Nanobody edits against Holospora ribosomal RNA large subunit methyltransferase H

The starting design is a 117-residue nanobody that rests its CDR3 loop against a helix, loop and strand of ribosomal RNA large subunit methyltransferase H from Holospora. All structures and binding outcomes here are computed, not measured.

Target sequence: MIRWTIYAGGKIKSPWDDVCKTYLKRLGSLVVLQEIEGKQWKRIIKLKSQIWVVLDHKGVQYSSQDLWKKLDTLMPHHLCFFIGESYGIPEYILDQSNEMWSFGLMTWPHIFARAMLLEQLYRKILAQTNHPYSCT

Starting binder: EVQLVESGGGLVQPGRSLTLSCAASGSVDSNFSLGWYRQAPGKQRELVAAIRSGETTYADSVKGRFTISRDNAKNSIYLQMNSLRPEDTALYYCARLFNGGGPARYWGQGTQVTVSS

Computed backbone of the complex, before any changes:
């Protein structure tokens, strides 16, 4: 059952995509990542059951534990995460987005933002099982 | 596209009350956060009150005097302003907000509140 969808601008190739592929494999059917280019952004339709989250440095910063609590409070909804490319997230997506989150004040290349998000989602799952990797 | 229309401003004497309204239309859903900002002459626009996912926040200068409320059926928010003071004189704007925080988006044209004896 898909819990999280990630819409990421642009495409990445090996070897830069290996980290993302590792986490996607570990997360299995819980997460889907789709690479989006150009006019494809406007083809993404928001469903009423969805909460749209934009990743942007102007967003709210969470500790890992607070992020996991935030994910729990949103849990009944299908979360859709949006990661832009060089020119950020299109207005069409921003206009419909409910939340904006940040991995810090620094700007990050989109490849690192994808990996950081996936790693945090993986740690969230491990925290539910009390796995040592989730401790921080 | 989201459109926000403010109303209810006016000239009032200190100590009196006003209620501002903001009607939202266009591509909105019930999960939007909305808020009130104000801008006095020569000052920067400041947040007055916000309602986000059922939680309310207030600027310190208005706590206890102002109350924000929401009517989801009318897709509107309101600002009840009691015990008005001359320093509350400002152009009041409605804005669309992200639920946990972040930059404001989509501003209305504003409604003037003038508190003067």
């Amino acid at each position: 059952m898909i819990r999280w969808t990630i819409y990421a601008g642009g495409k990445i190739k090996s070897p830069w995509d290996d980290v993302c592929k590792t986490y996607l494999k570990r997360l299995g059917s819980l997460v889907v990542l789709q690479e989006i280019e150009g006019k494809q952004w406007k083809r993404i339709i928001k469903l009423k059951s969805q909460i749209w989250v934009v990743l942007d440095h102007k967003g709210v910063q969470y500790s890992s534990q607070d992020l996991w609590k935030k994910l729990d409070t949103l849990m009944p909804h299908h979360l859709c995460f949006f990661i832009g490319e060089s020119y950020g997230i299109p207005e069409y997506i921003l206009d419909q987005s409910n939340e904006m989150w940040s991995f810090g004040l620094m700007t990050w290349p989109h490849i690192f933002a994808r990996a950081m998000l996936l790693e945090q989602l993986y740690r969230k799952i491990l925290a539910q099982t009390n796995h040592p990797y989730s401790c921080t | 596209e989201v459109q926000l229309v403010e109303s209810g401003g006016g000239l009032v004497q200190p100590g009196r009350s006003l209620t501002l309204s903001c009607a939202a239309s266009g591509s909105v859903d019930s999960n939007f956060s909305l808020g009130w900002y104000r801008q006095a002459p020569g000052k920067q626009r400041e947040l007055v009150a916000a309602i986000r996912s059922g939680e309310t926040t207030y600027a310190d200068s208005v706590k206890g005097r102002f109350t924000i409320s929401r009517d989801n059926a009318k897709n509107s928010i309101y600002l009840q302003m009691n015990s008005l003071r001359p320093e509350d004189t400002a152009l009041y704007y409605c804005a669309r907000l992200f639920n946990g925080g972040g930059p404001a988006r989509y501003w209305g044209q504003g409604t003037q509140v003038t508190v003067s004896s």

Numbering is sequential along each chain, not by an antibody scheme. Binder R105 forms salt bridges with target E91 and D95, while binder Y106 hydrogen-bonds to D95. Binder R96 bonds to the target backbone at D95 and S97, and binder N99 pairs backbones with target N98. Binder F98 lies against target S97, E99 and M100, and binder P103 against target K58 and M100.

Each trial edits the template, the best binder so far.

Trial 1. Is the binder predicted to bind the target better with R52Q? Result: Yes, better. Neither side chain at this CDR2 position makes steady contact, but binder N31 and F32 now reach target N98, so the benefit may be indirect. The edit joins the template.

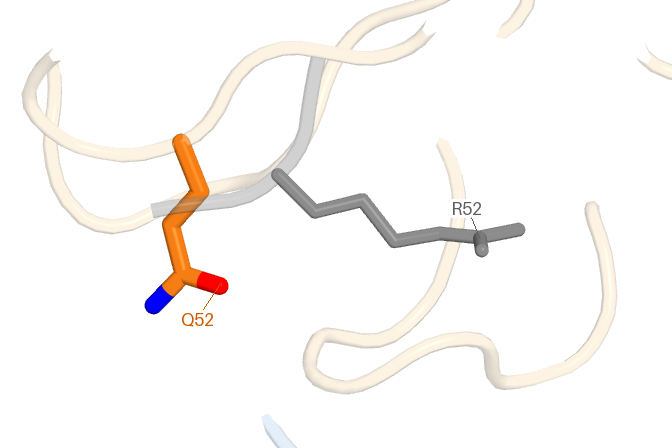
R52Q, with the old side chain gray and the new one orange; target residues, blue in close-ups, are too distant to appear here. Here and below, any dashes link polar atoms that lie close in one sampled model; the description keeps to bonds found in a majority of the models.

Trial 2. Rate S27R+F98E for predicted binding: helps, hurts, or neutral? Result: Hurts greatly. Binder S27 only grazes the target, whereas F98 covers target S97, E99 and M100. The variant cannot be placed reliably. Burying a charge in place of the ring is a plausible cause, though neither edit is tested alone.

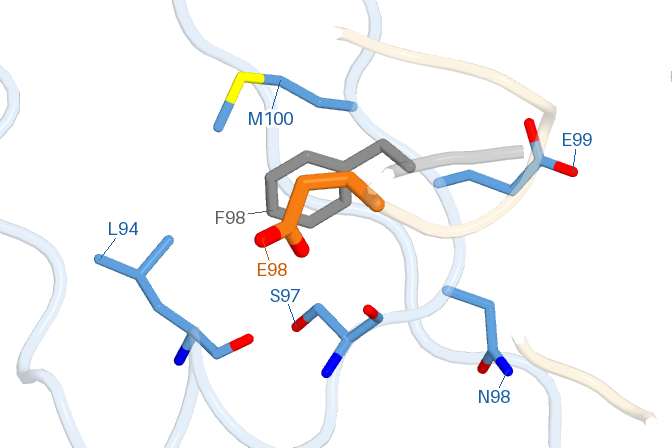
F98E laid onto the template's pose, beside target L94 and S97 to M100.

Trial 3. Would the N31L variant be expected to outcompete the template for the target? Result: No, plausibly it would lose. In CDR1, N31 touches target I51 and makes a backbone hydrogen bond to target N98. Leucine only brushes this patch, and the lost bond may explain the decline.

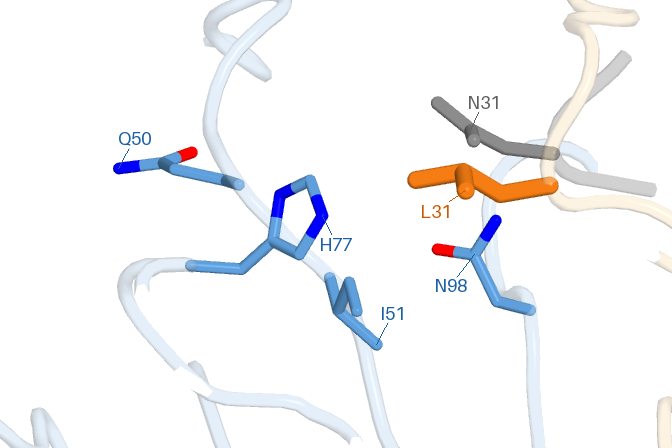
N31L near target Q50, I51, H77 and N98.

Trial 4. Does predicted binding improve with N99T? Result: No, it is worse. Threonine keeps the backbone bond to target N98 and the contact with target E99, but stops packing against N98. Its branched side chain may fit this stretch of CDR3 less well.

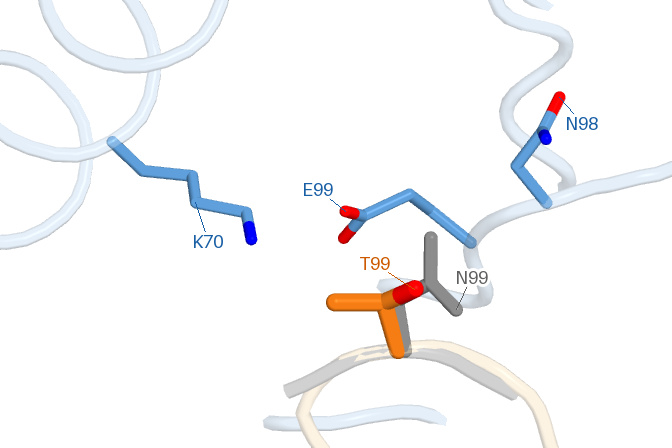
N99T near target K70, N98 and E99.

Trial 5. Rate N31L+F32H for predicted binding: helps, hurts, or neutral? Result: Neutral. L31 trades target I51 for H77, this time keeping the bond to target N98. Where F32 leans on target Q96, the polar histidine ring hydrogen-bonds to the backbone of Q96 and S97. F32H thus appears to offset the cost of N31L, but the template stays unchanged.

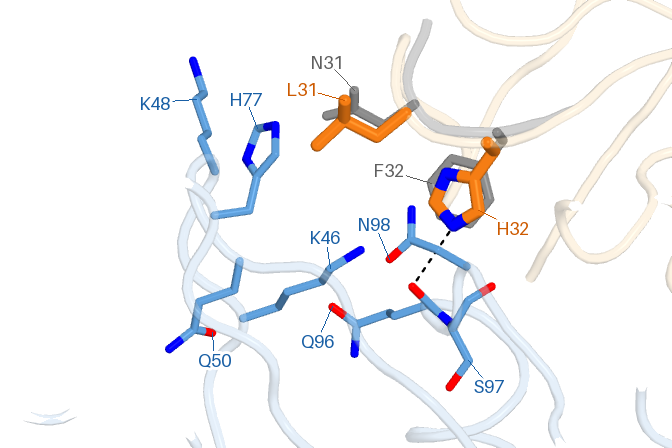
N31L+F32H near target H77, Q96, S97 and N98.

Trial 6. Would N31L+F98L+P103E+Y106E be expected to outcompete the template? Result: No, it would probably lose. Y106E replaces a hydrogen bond to target D95 with a nearby like charge, and P103E loosens contact with target M100. Both leucines still pack against the target. Repulsion may contribute, but the edits' effects cannot be separated.

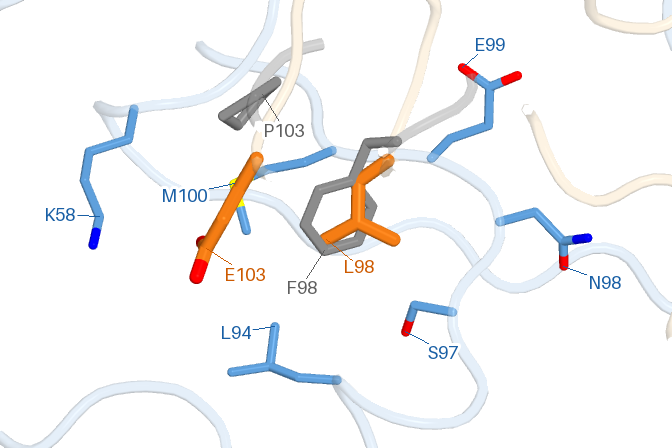
F98L+P103E near target K58, S97, N98 and M100.

Trial 7. Is binding predicted to be better with N31L+F32H+S33A+N99G? Result: Yes, far better. L31 adds contact with target H77, H32 bonds to the target backbone at Q96 and S97, and A33, like serine, makes no steady contact. G99 gives up packing but keeps its backbone bond to target N98. Binder D29 gains a salt bridge to target K46, and binder Q52 a hydrogen bond to target E99. Only S33A+N99G separates this from trial 5; glycine may let the loop settle more comfortably. All four edits carry forward.

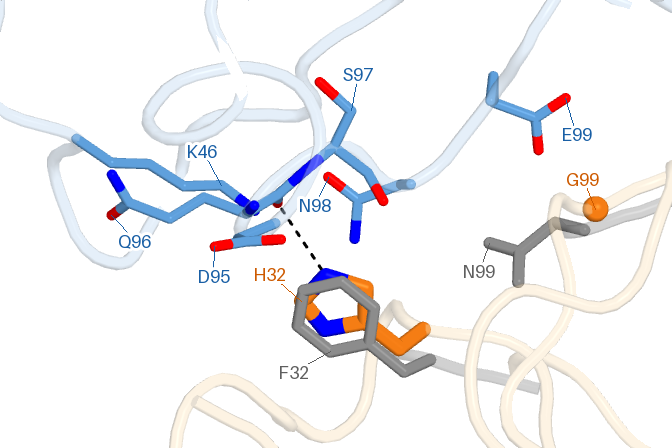
F32H+N99G near target K46 and D95 to E99.

Trial 8. Rate G100Y+R105N for predicted binding: helps, hurts, or neutral? Result: Hurts badly. Short, neutral N105 loses arginine's salt bridges to target E91 and D95 and hardly reaches L94. Y100 finds no steady contact where glycine skims the surface. The lost charge pairing is the likelier cause.

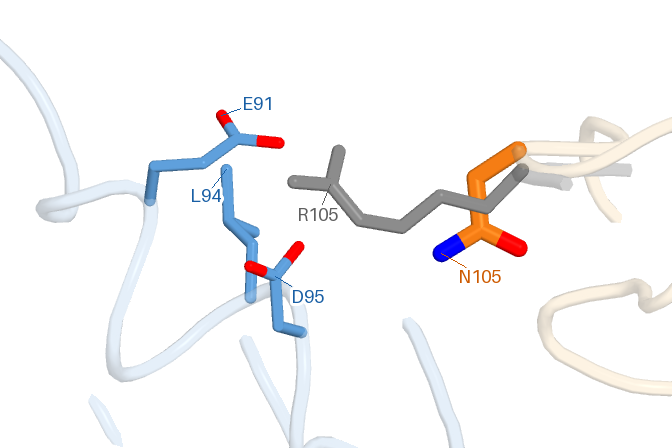
R105N near target E91, L94 and D95.

Trial 9. Would G100L+Y106F be expected to outcompete the template? Result: Yes, plausibly it would. L100, like glycine, only grazes the target, and F106 stays against target D95 without tyrosine's hydrogen bond. Binder F98 gains contact with target L94, while other contacts, including binder D29's salt bridge, disappear. The contacts do not clearly explain the gain. Both edits are kept.

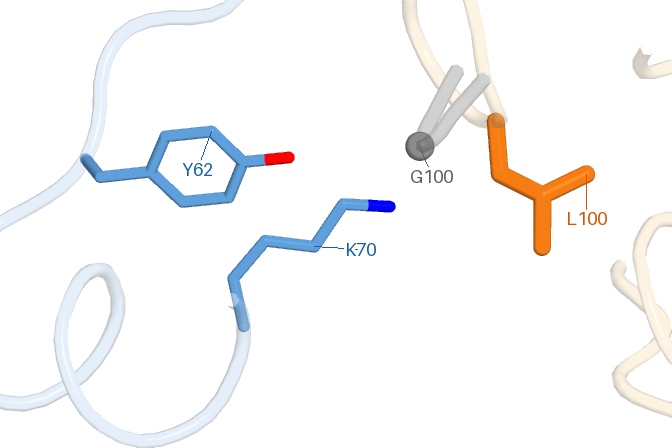
G100L near target Y62 and K70.

Trial 10. Does predicted binding improve with R96Q+F98I+G99W+R105V? Result: No, it is far worse. No reliable complex emerges. The edits remove both arginines that hold the target helix, replace the central ring and add bulk at the backbone pairing with target N98. Any of these could be responsible.

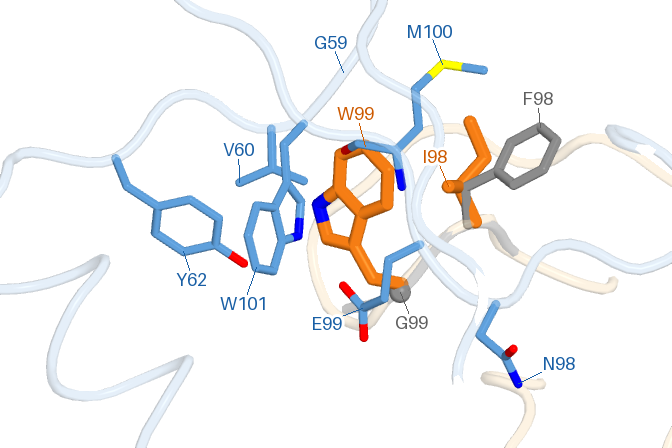
F98I+G99W laid onto the template's pose, near target V60, Y62 and N98 to W101.

Trial 11. Rate L31N+F106Y for predicted binding: helps, hurts, or neutral? Result: Neutral. N31 shifts from target H77 to I51, keeping its backbone bond. Y106 regains its hydrogen bond to target D95 while binder R105 loses its salt bridge there, perhaps an even trade. The template stands.

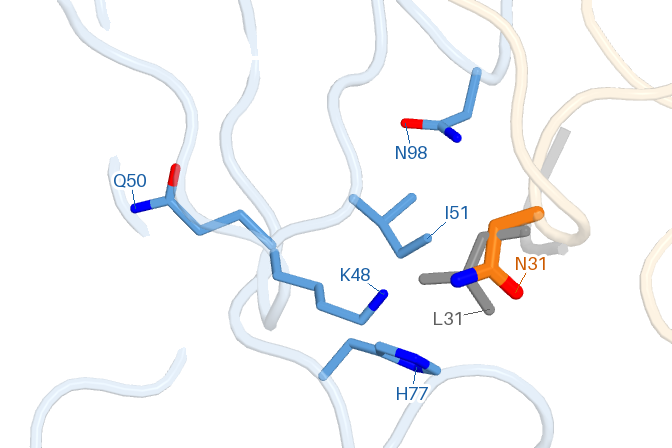
L31N near target I51, H77 and N98.

Trial 12. Would S27N+G101W+G102A+R105N be expected to outcompete the template? Result: No, plausibly it would lose by a wide margin. The first three positions remain marginal contacts, while N105 again forfeits both salt bridges. Binder L31 and G99 also lose their backbone bonds to target N98. R105N is a recurring suspect, though replacing two glycines may distort the loop too.

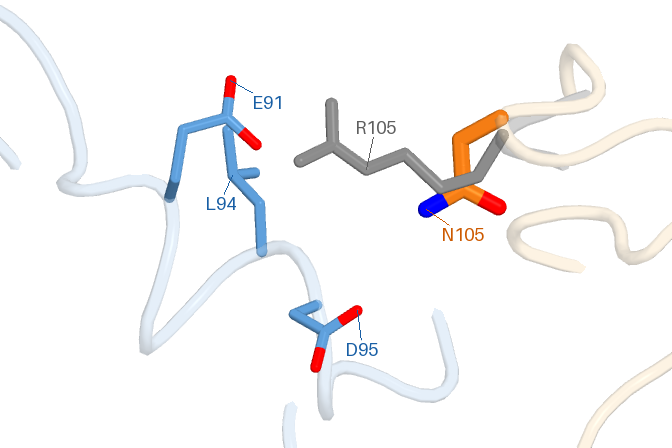
R105N beside target E91, L94 and D95.

Trial 13. Is binding predicted to be better with L31N alone? Result: No, about the same. Asparagine hydrogen-bonds to target H77 instead of packing against it, touches target I51 and keeps the backbone bond to target N98. Either side chain seems acceptable when that bond survives. L31 stays.

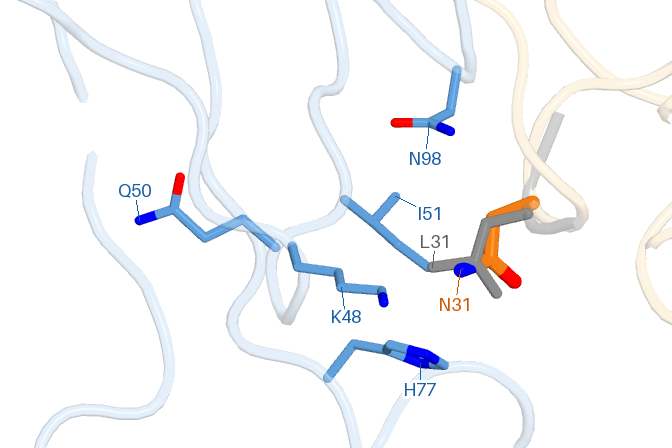
L31N beside target Q50, I51, H77 and N98.

Trial 14. Rate G99N for predicted binding: helps, hurts, or neutral? Result: Hurts. Asparagine bonds to target Y62 and the M100 backbone, but the pairing with target N98 disappears, as does binder R96's bond to target L94. This lone reversal supports a role for glycine in trial 7.

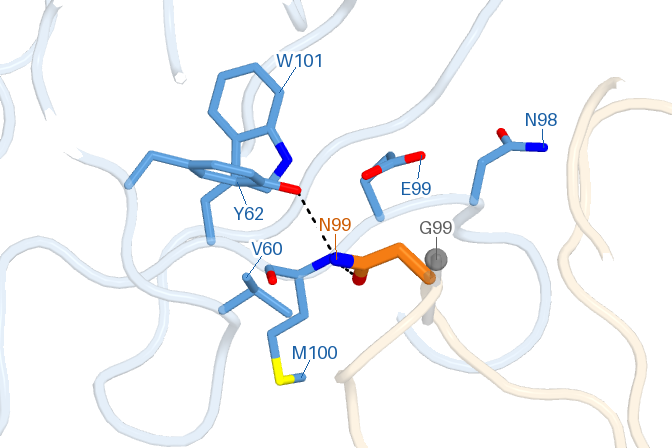
G99N near target Y62, N98, E99 and M100.

Trial 15. Would F98Y be expected to outcompete the template? Result: Plausibly not; they look evenly matched. Tyrosine preserves the ring's packing and adds a hydrogen bond to the backbone of target L94, while binder R105 loses contact with L94. The hydroxyl seems tolerated without net benefit, and F98 stays.

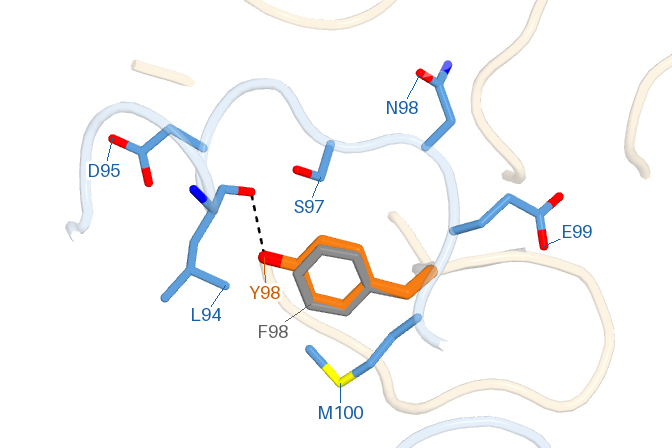
F98Y near target L94, S97, E99 and M100.

Trial 16. Does predicted binding improve with H32L+Q52G? Result: No, it is much worse. L32 still touches target N98 but loses histidine's bond to the target Q96 backbone, and G52 loses the bond to target E99. Binder L31's backbone bond also goes. These polar links probably matter, though their separate shares are unknown.

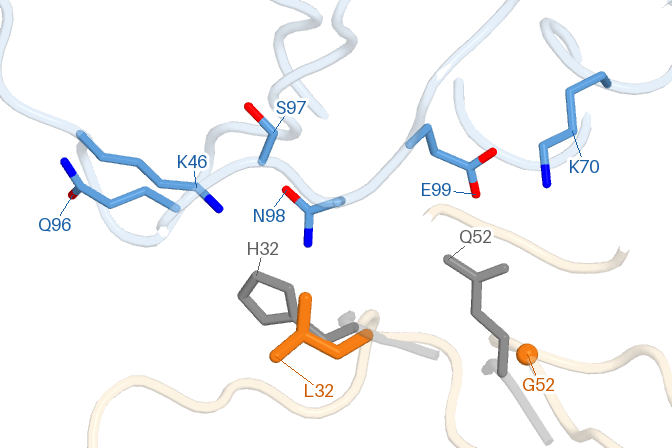
H32L+Q52G near target Q96, S97, N98 and E99.

Trial 17. Rate G99N+P103R for predicted binding: helps, hurts, or neutral? Result: Hurts. N99 again loses the pairing with target N98, and R103 rests on target K58 instead of M100. G99N is unfavorable by itself, so the effect of P103R is unclear.

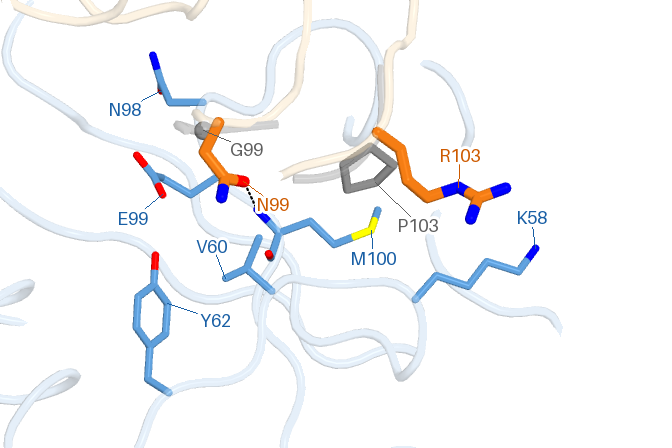
G99N+P103R near target K58, N98, E99 and M100.

Trial 18. Would G99Y be expected to outcompete the template? Result: No, plausibly it would lose heavily. Tyrosine bonds to the target K58 backbone and touches target G59, V60 and M100, but the pairing with target N98 is lost. Binder R96 and F98 also shed contacts, suggesting that the bulky ring displaces CDR3.

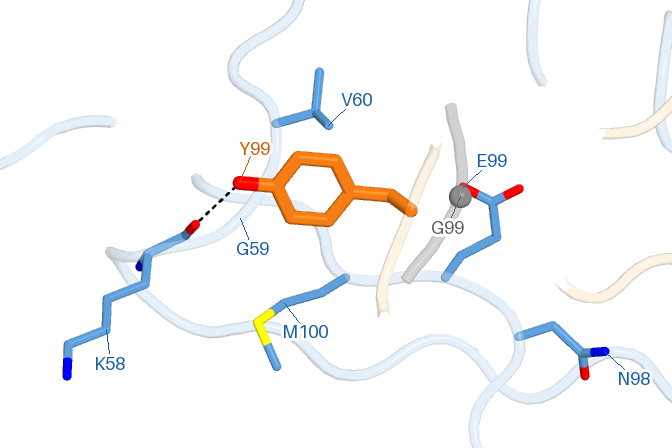
G99Y near target K58, G59, V60, N98 and M100.

The best design overall comes from trial 9. It carries N31L+F32H+S33A+R52Q+N99G+G100L+Y106F and is predicted to bind far better than the start, with a confidently modelled interface.

Final binder: EVQLVESGGGLVQPGRSLTLSCAASGSVDSLHALGWYRQAPGKQRELVAAIQSGETTYADSVKGRFTISRDNAKNSIYLQMNSLRPEDTALYYCARLFGLGGPARFWGQGTQVTVSS

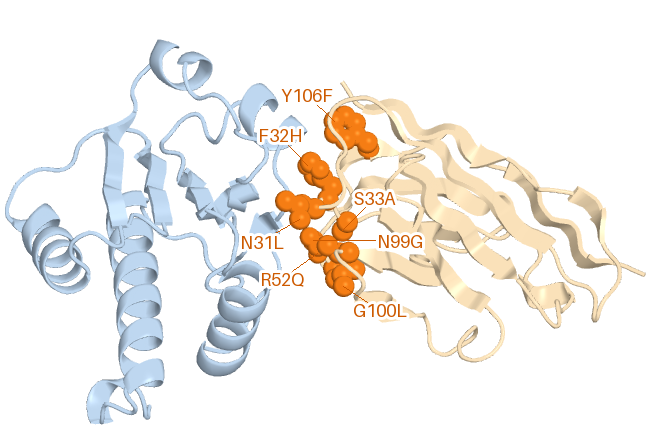
The final complex, with the target pale blue, the binder pale orange and side chains that differ from the start as orange spheres.

The predictions favor a binder that grips target residues E91 to M100, often through their backbone. In CDR3, that means R96 bonding to the backbone of target L94, D95 and S97, a phenylalanine or tyrosine ring at 98, and glycine at 99 pairing with target N98. Binder P103 rests on target M100, R105 offers positive charge to target E91 and D95, and an aromatic residue at 106 lies against D95. Support for these last three and R96 comes from contacts and combined edits only.

Outside CDR3, the models favor hydrogen-bonding side chains, histidine at binder position 32 and glutamine at 52, and accept leucine or asparagine at 31 once H32 is present. They disfavor bulk at binder position 99, as well as combinations that remove R105 or put an acid at 98 or 106. Extra contacts are not expected to pay when they cost the backbone bonds to target N98.